# Mutating a minibinder against a bacterial acyltransferase

An arginine sat at the heart of this site, on a target helix crowded with other arginines and lysines, next to a helix bearing glutamates and leucines. The target was bacterial acyl-[acyl-carrier-protein]--UDP-N-acetylglucosamine O-acyltransferase, and the binder was an 87-residue miniprotein that met it with two helices. All structures and binding effects here were predicted by computer, not measured.

Target sequence: MTRIDPKAVVDPSAELDEGVTVGPFTVIGPDVQVGAGTRVGPHVVINGPTRLGRNNRIHPFASIGDDPQDKKYAGEPTRLEIGDDNVIREYVTLNRGTPEAGGLTRLGDRNWIMAYSHVAHDCRLGNDITFANSASLAGHVDVEDHAILGGFALVHQFCRIGAYAFCGFGSVINRDVLPFTTVSGHMAQPHGINVVGLRRHGMGPERIRELKRAYRLIFKSGKRLDDALEELRLLGKENPDLEHLAAFIAASNRGILR

Starting binder: GGNSPEEIAKMDAQIKVLKKEQNDLLDQMLDIDDKIDAINEEVEAAGKDSDEAKARKKELKAKVAVLNAKSNVPVAQMLMLDAMKAQ

In silico complex, binder last:
């Protein structure tokens, strides 16, 4: 049963599905869709065009779907899409995309975005991602599934954060972060495989050992990246984890954080 | 020679052996990396990098360099076999 607090201001064109709740002093603009069971707290602003999926939890003072923070933006109806089962904490800001990048900022499912975090325009986040307090992405950042950004992590525009990566508290990241790795520092440096995180996700010791071998090849062998990639492809044939690493490296435009 | 199913199977079997050899070398290097990391943790906790710690790390790094050089052989052999399979 959908419930809208009498003190909320909801545009008549907004589409609120079954079981949505909207707290007092929340403003929902035009061209907003909210999926079933999503709970929108008090003092939230949701600007359209925005699609917010099912069973999300939106905490007070979040700003969802405001204009991209890009001086070239001229009022175009660019979009924000957010999947299901996300938790968006207090004072989080999620911006819509820019026209030149296809007009879309996207977050997937089951993400945990802690207070004061920022997702800039044209970012693409997968699933099961955690942003600790005040983690911030500049524009055009991709974050793969299960990545964790520590509190106050800062990610430069156009960087990619690989699956299961752990970015340490206060890290400043200006290159692509390889899947399965831990990085930290200002500027960030790699510190091995994210063993603790991978074990928490049920990865067995043999798979972790294979990732450690790959890590050594990529970061400690002294080889040129192209040569390391060729060897990685040979060693990792029919190994999905190593194939993921190889594809990630091959697709990197900003370069790998080595 | 020609790429009959039997010849490809032989090359695949040889590659499998070489992958195991390479992985064994990589594992030896990883074990030494762990020892170096343990020494570095002791150095950080003690607040100084003693002459004994420096000498031990230097010895371990030399062992890694030898293993790293040895690892180039099975890699080269696998690359050669992979190229032969493509013919």
């Amino acid at each position: 049963m959908t419930r809208i607090d009498p003190k909320a201001v909801v545009d008549p064109s907004a589409e609120l599905d079954e079981g949505v709740t909207v707290g007092p002093f929340t403003v929902i603009g035009p061209d907003v869709q909210v999926g079933a069971g999503t709970r929108v707290g008090p003092h939230v602003v949701i600007n359209g065009p925005t699609r917010l999926g099912r069973n999300n939890r939106i905490h007070p003072f979040a700003s969802i779907g405001d204009d991209p923070q890009d001086k070239k933006y001229a009022g175009e109806p660019t979009r924000l899409e957010i999947g299901d089962d996300n938790v968006i904490r207090e004072y989080v800001t999620l911006n819509r995309g820019t026209p030149e990048a296809g007009g879309l900022t996207r977050l997937g499912d089951r993400n945990w975005i802690m207070a004061y975090s920022h997702v800039a325009h044209d970012c693409r986040l997968g699933n099961d991602i955690t942003f600790a307090n005040s983690a911030s992405l500049a524009g055009h950042v991709d974050v793969e599934d299960h990545a964790i950004l520590g509190g106050f992590a800062l990610v430069h525009q156009f960087c990619r954060i690989g699956a299961y990566a752990f970015c340490g508290f206060g890290s400043v990241i200006n290159r692509d972060v390889l899947p399965f790795t831990t990085v930290s520092g200002h500027m960030a440096q790699p510190h091995g495989i994210n063993v603790v995180g991978l074990r928490r996700h049920g990865m067995g010791p043999e798979r972790i050992r294979e990732l450690k071998r790959a890590y050594r090849l990529i970061f400690k062998s002294g080889k040129r990246l192209d040569d390391a990639l060729e060897e990685l492809r040979l060693l990792g044939k029919e190994n999905p984890d190593l194939e993921h690493l190889a594809a990630f490296i091959a697709a990197s435009n900003r370069g790998i954080l080595r | 020679g020609g790429n009959s199913p039997e010849e490809i199977a032989k090359m695949d079997a040889q590659i499998k052996v070489l992958k195991k050899e390479q992985n064994d070398l990589l594992d030896q290097m990883l074990d030494i990396d762990d020892k170096i990391d343990a020494i570095n943790e002791e150095v950080e906790a003690a607040g100084k990098d003693s002459d004994e710690a420096k000498a031990r790390k230097k010895e371990l790094k030399a062992k890694v360099a030898v293993l790293n050089a040895k690892s180039n052989v099975p890699v080269a052999q696998m690359l050669m076999l992979d190229a032969m399979k493509a013919q």

Each design put one mutation into the current lead, which at first was the starting binder.

## Facing the target's Arg209 and Arg213

The first design was Asp27→Thr, in the binder's first helix, where the aspartate formed salt bridges with the target's Arg209 and Arg213. This mutation was expected to weaken the complex greatly. Threonine hydrogen-bonded to Arg213, but a neutral hydroxyl was probably a poor substitute for a negative charge between arginines.

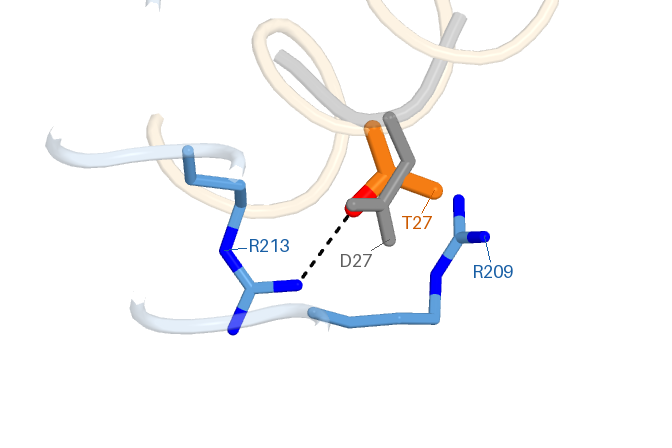
Asp27→Thr beside the target's Arg209 and Arg213, with the old side chain in gray, the new one in orange and target residues in blue. Throughout, dashed lines are the polar contacts of just the one model drawn; the description keeps to bonds found in a majority of the models.

Asp27→Tyr replaced the same salt-bridging aspartate with an aromatic ring. The change sharply decreased predicted affinity. No reliable pose emerged, so there were no contacts to interpret. Both replacements removed the charge, which suggested that it mattered, and Asp27 stayed.

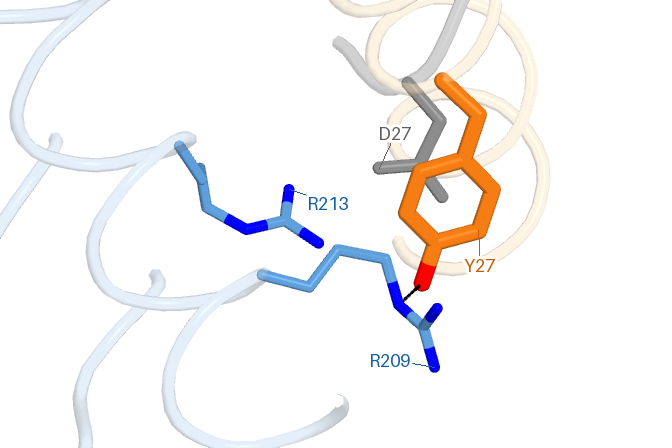
Asp27→Tyr with the target's Arg209 and Arg213.

## Around Leu234 and the target's basic helix

Leu79→Val shortened a residue on the binder's second helix that rested against the target's Glu230 and Leu234. With valine in place, computed binding was about the same as for the current lead. Valine still reached Glu230 but not Leu234, so that contact apparently contributed little. Leucine was retained.

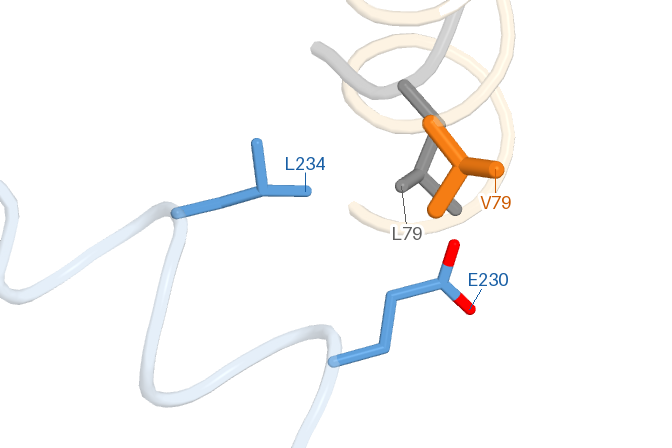
Leu79→Val with the target's Glu230 and Leu234.

Leu30→Arg changed a first-helix leucine that lay across the target's Arg209, Lys212, Arg213 and Arg216. Were the binder to take it on, the predicted result would be a large loss of binding. The complex could not be modelled with confidence. Leucine could lie against the hydrocarbon stems of those side chains, whereas arginine presumably brought a repelling charge among their tips.

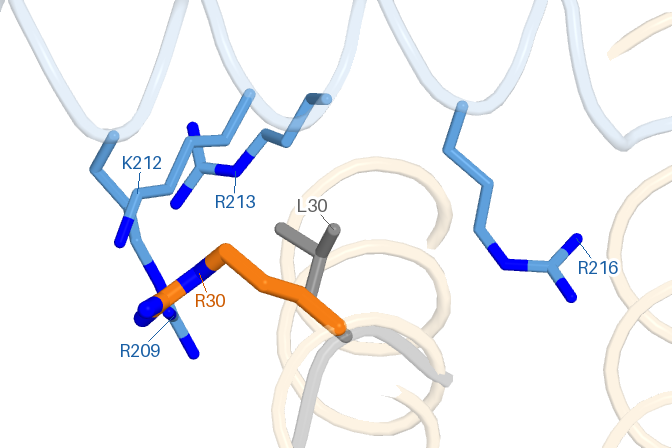
Leu30→Arg, laid onto the earlier design's pose, with the target's Arg209, Lys212, Arg213 and Arg216.

Asp31→Glu lengthened the neighbouring binder acid, which formed a salt bridge with the target's Arg209. The mutation was expected to leave the complex essentially unchanged. Glutamate made no lasting contact with the target, suggesting that this particular bridge was dispensable, at least while the negative charge remained. The current lead kept aspartate.

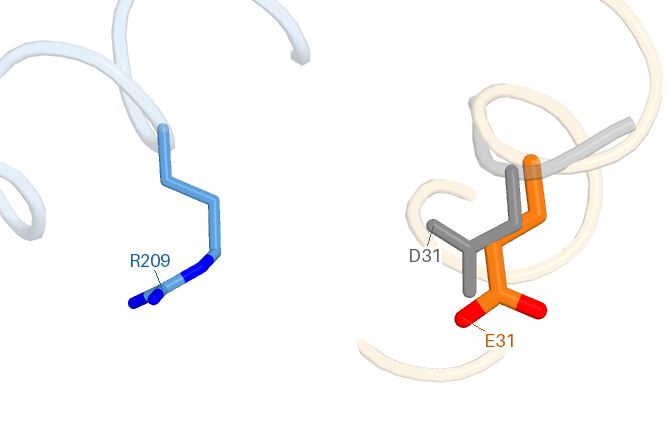
Asp31→Glu with the target's Arg209.

## Against Glu231, Leu235 and the arginine stems

Val75→Leu enlarged a second-helix residue that sat against the target's Glu231. Within the binder, this change lowered predicted affinity. Leucine still touched Glu231, but the binder's Asn68 lost its hydrogen bond to the backbone of the target's Ser221. The extra bulk may have propped the helix away from the target.

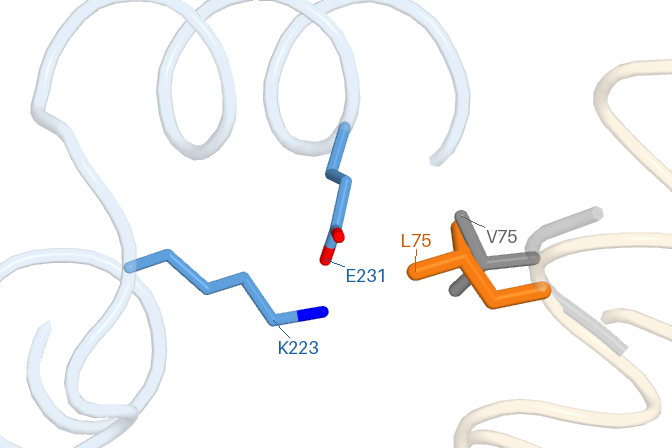
Val75→Leu with the target's Lys223 and Glu231.

Lys19→Gly removed a first-helix side chain that leaned on the target's Leu235. With glycine there, modelled binding was weaker than for the current lead. The position no longer held a steady contact, and the binder adopted a different pose. Lysine's long stem probably helped seat this end of the helix, and glycine may also have loosened the helix itself.

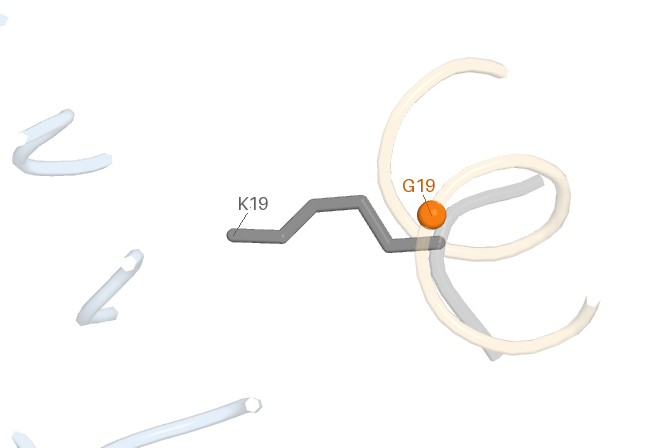
Lys19→Gly, with the old binder laid onto the new pose and no target residue near enough to draw.

Met29→Trp altered a first-helix methionine that lay along the target's Arg216. The predicted result was a severe loss of binding, and no trustworthy pose was found. Tryptophan can stack on arginine, but its rigid rings may not have fitted where a flexible methionine did.

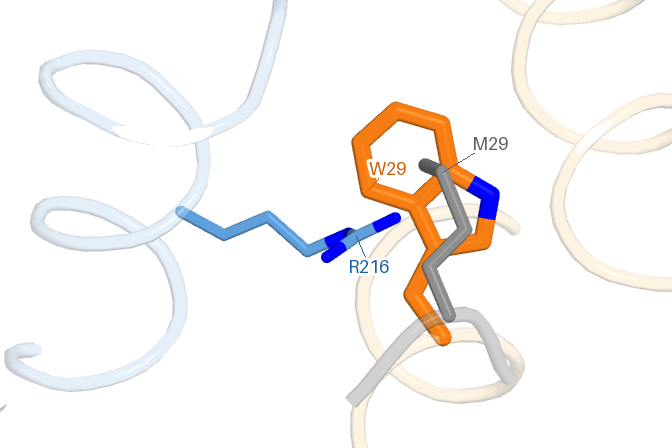
Met29→Trp with the target's Arg216.

Leu30→Met returned to the binder leucine spanning the target's Arg209, Lys212, Arg213 and Arg216. This mutation was expected to weaken the complex. Methionine kept those contacts except for Arg209. Since it added no charge, its longer, unbranched shape was a plausible cause. The starting binder was still the current lead.

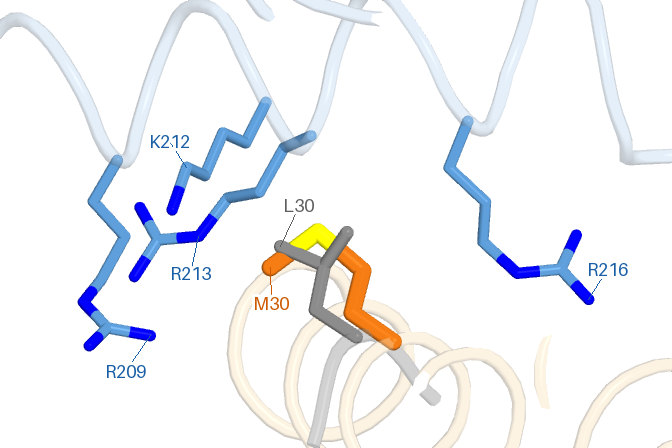
Leu30→Met with the target's Arg209, Lys212, Arg213 and Arg216.

## From Leu235 to the Lys223 loop

Gln22→Tyr replaced a first-helix glutamine that hydrogen-bonded to the target's Glu231 and touched Leu235. The change increased the binder's predicted affinity. Tyrosine packed against Leu235 without the hydrogen bond in this model, and the binder's Leu26 gained contact with the target's Arg216. A broad ring probably covered the leucine better than a polar amide had. This design became the current lead.

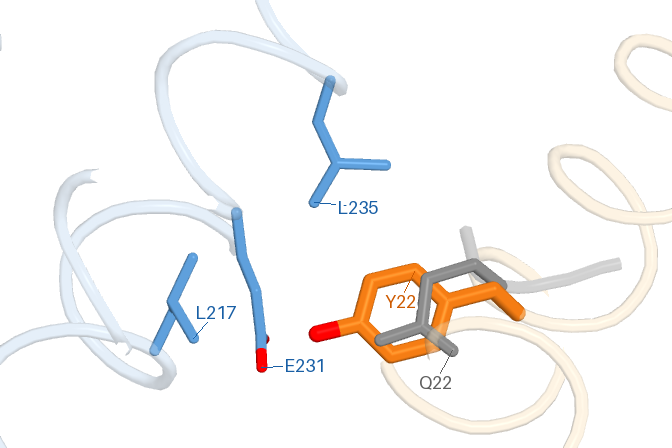
Gln22→Tyr with the target's Leu217, Glu231 and Leu235.

Asn72→Asp added a charge on the binder's second helix, where asparagine hydrogen-bonded to Lys223 in a target loop. With aspartate in place, predicted binding was weaker than for the current lead. A salt bridge to Lys223 did form, but the binder's Leu30 and Asp31 both lost hold of the target's Arg209. The new pair may have tugged the binder out of position, or gained too little to pay for stripping water from the charges. Asn72 stayed.

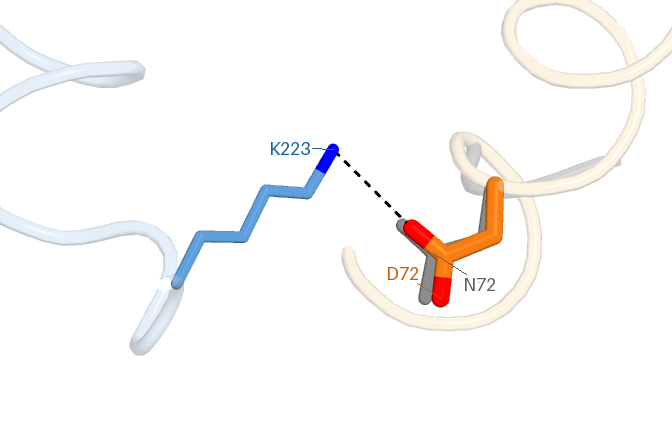
Asn72→Asp with the target's Lys223.

Val75→Gly deleted the binder side chain resting on the target's Glu231. Were the binder to adopt it, the predicted result would be an improvement in binding. Glycine only grazed Glu231, but the binder's Tyr22 now packed against that glutamate, and Asp27 gained a salt bridge with the target's Arg209. The binder's Lys19 moved its backbone-directed hydrogen bond from the target's Leu235 to Leu234, while Asp82 lost a salt bridge with the target's Lys237.

Taken with the leucine result, this suggested that less bulk at position 75 let the surrounding residues settle better. The current lead now carried Tyr22 and Gly75.

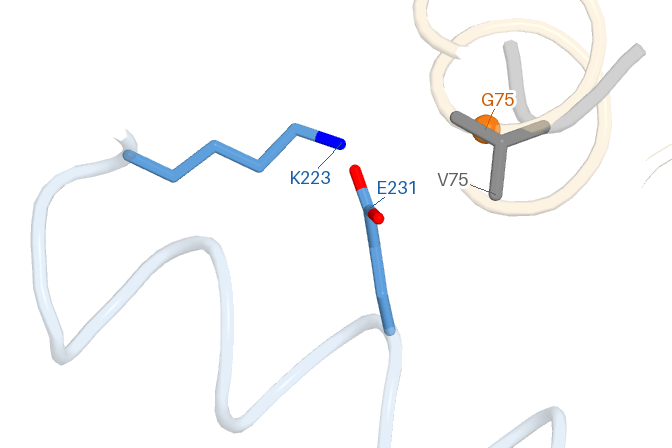
Val75→Gly with the target's Lys223 and Glu231.

## Near Lys212, Leu234 and Arg216

Leu30→Val shortened the binder leucine, which by then touched the target's Lys212, Arg213 and Arg216. The mutation was expected to strengthen the complex. Valine touched only Lys212, but its neighbours engaged: the binder's Asn23 hydrogen-bonded to the target's Arg213, Asp27 packed against that arginine, and Asp34 formed a salt bridge with Lys212. The binder's Asp33 lost a bridge to the target's Lys220, and Leu79 lost contact with Leu234.

A compact side chain may have let nearby polar groups reach the basic helix, which would also fit the results for the longer methionine and arginine, although those were tried on the starting binder. Val30 joined the current lead.

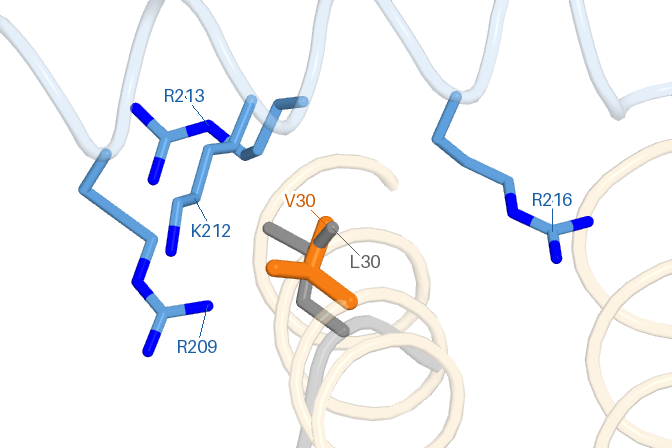
Leu30→Val with the target's Arg209, Lys212, Arg213 and Arg216.

Lys19→Arg exchanged a binder lysine that hydrogen-bonded to the backbone of the target's Leu234 and lay against Leu234 and Leu235. The change did not appreciably alter predicted affinity. Arginine kept the hydrogen bond and the Leu235 contact, though not the packing on Leu234. Unlike glycine, either residue offered a long stem and a hydrogen-bond donor, which seemed sufficient. Lysine was kept.

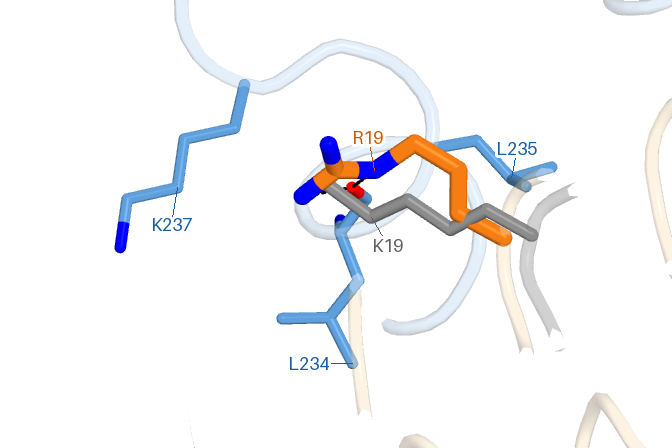
Lys19→Arg with the target's Leu234, Leu235 and Lys237.

Asp33→Tyr replaced a first-helix acid that formed a salt bridge with the target's Arg216. With tyrosine in place, computed binding was far weaker than for the current lead. The ring lay against Arg216, displacing or at least coinciding with the loss of the binder's Leu26 contact there, while Leu79 regained the target's Leu234. Packing apparently could not make up for the missing charge pair, and Asp33 stayed.

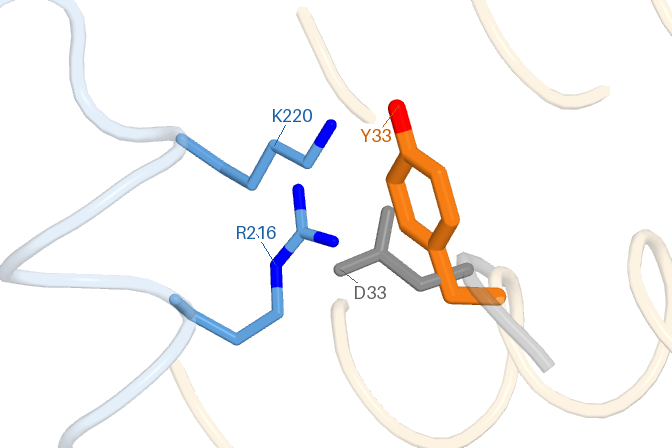
Asp33→Tyr with the target's Arg216 and Lys220.

## The whole interface

The best design combined Gln22→Tyr, Val75→Gly and Leu30→Val. It was predicted to bind far better than the starting binder, with a confidently modelled interface in which its Tyr22 both packed against and hydrogen-bonded to the target's Glu231.

Final binder: GGNSPEEIAKMDAQIKVLKKEYNDLLDQMVDIDDKIDAINEEVEAAGKDSDEAKARKKELKAKVAVLNAKSNVPGAQMLMLDAMKAQ

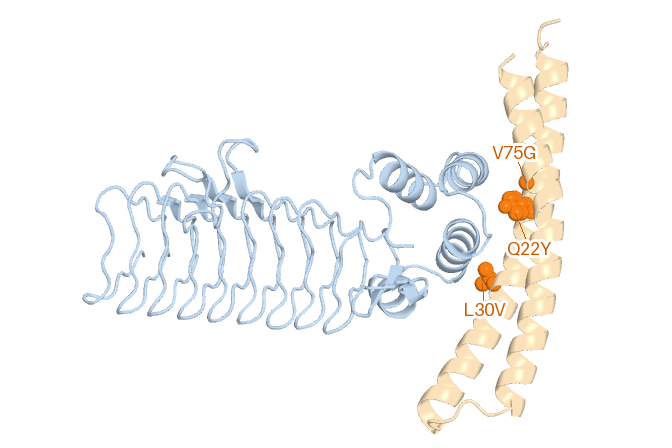
The final complex, with the target in pale blue, the binder in pale orange and the side chains that differ from the start as orange spheres.

Along the target's basic helix, the predictions favored aspartates at binder positions 27 and 33, paired with Arg213 and Arg216. Between them, they favored a small, branched hydrophobic residue at 30 and the flexible methionine over tryptophan at 29. Near the target's Glu231, Leu234 and Leu235, they favored tyrosine at binder position 22, a long lysine or arginine at 19, and glycine at 75. Binder positions 31 and 79 tolerated the conservative swaps tried.

The changes to avoid, by these predictions, were neutralizing Asp27 or Asp33, putting a long or positive side chain at 30, adding bulk at 29 or 75, and removing the side chain at 19. Opposite the target's Lys223, they favored neutral asparagine at binder position 72, even though aspartate offered a salt bridge.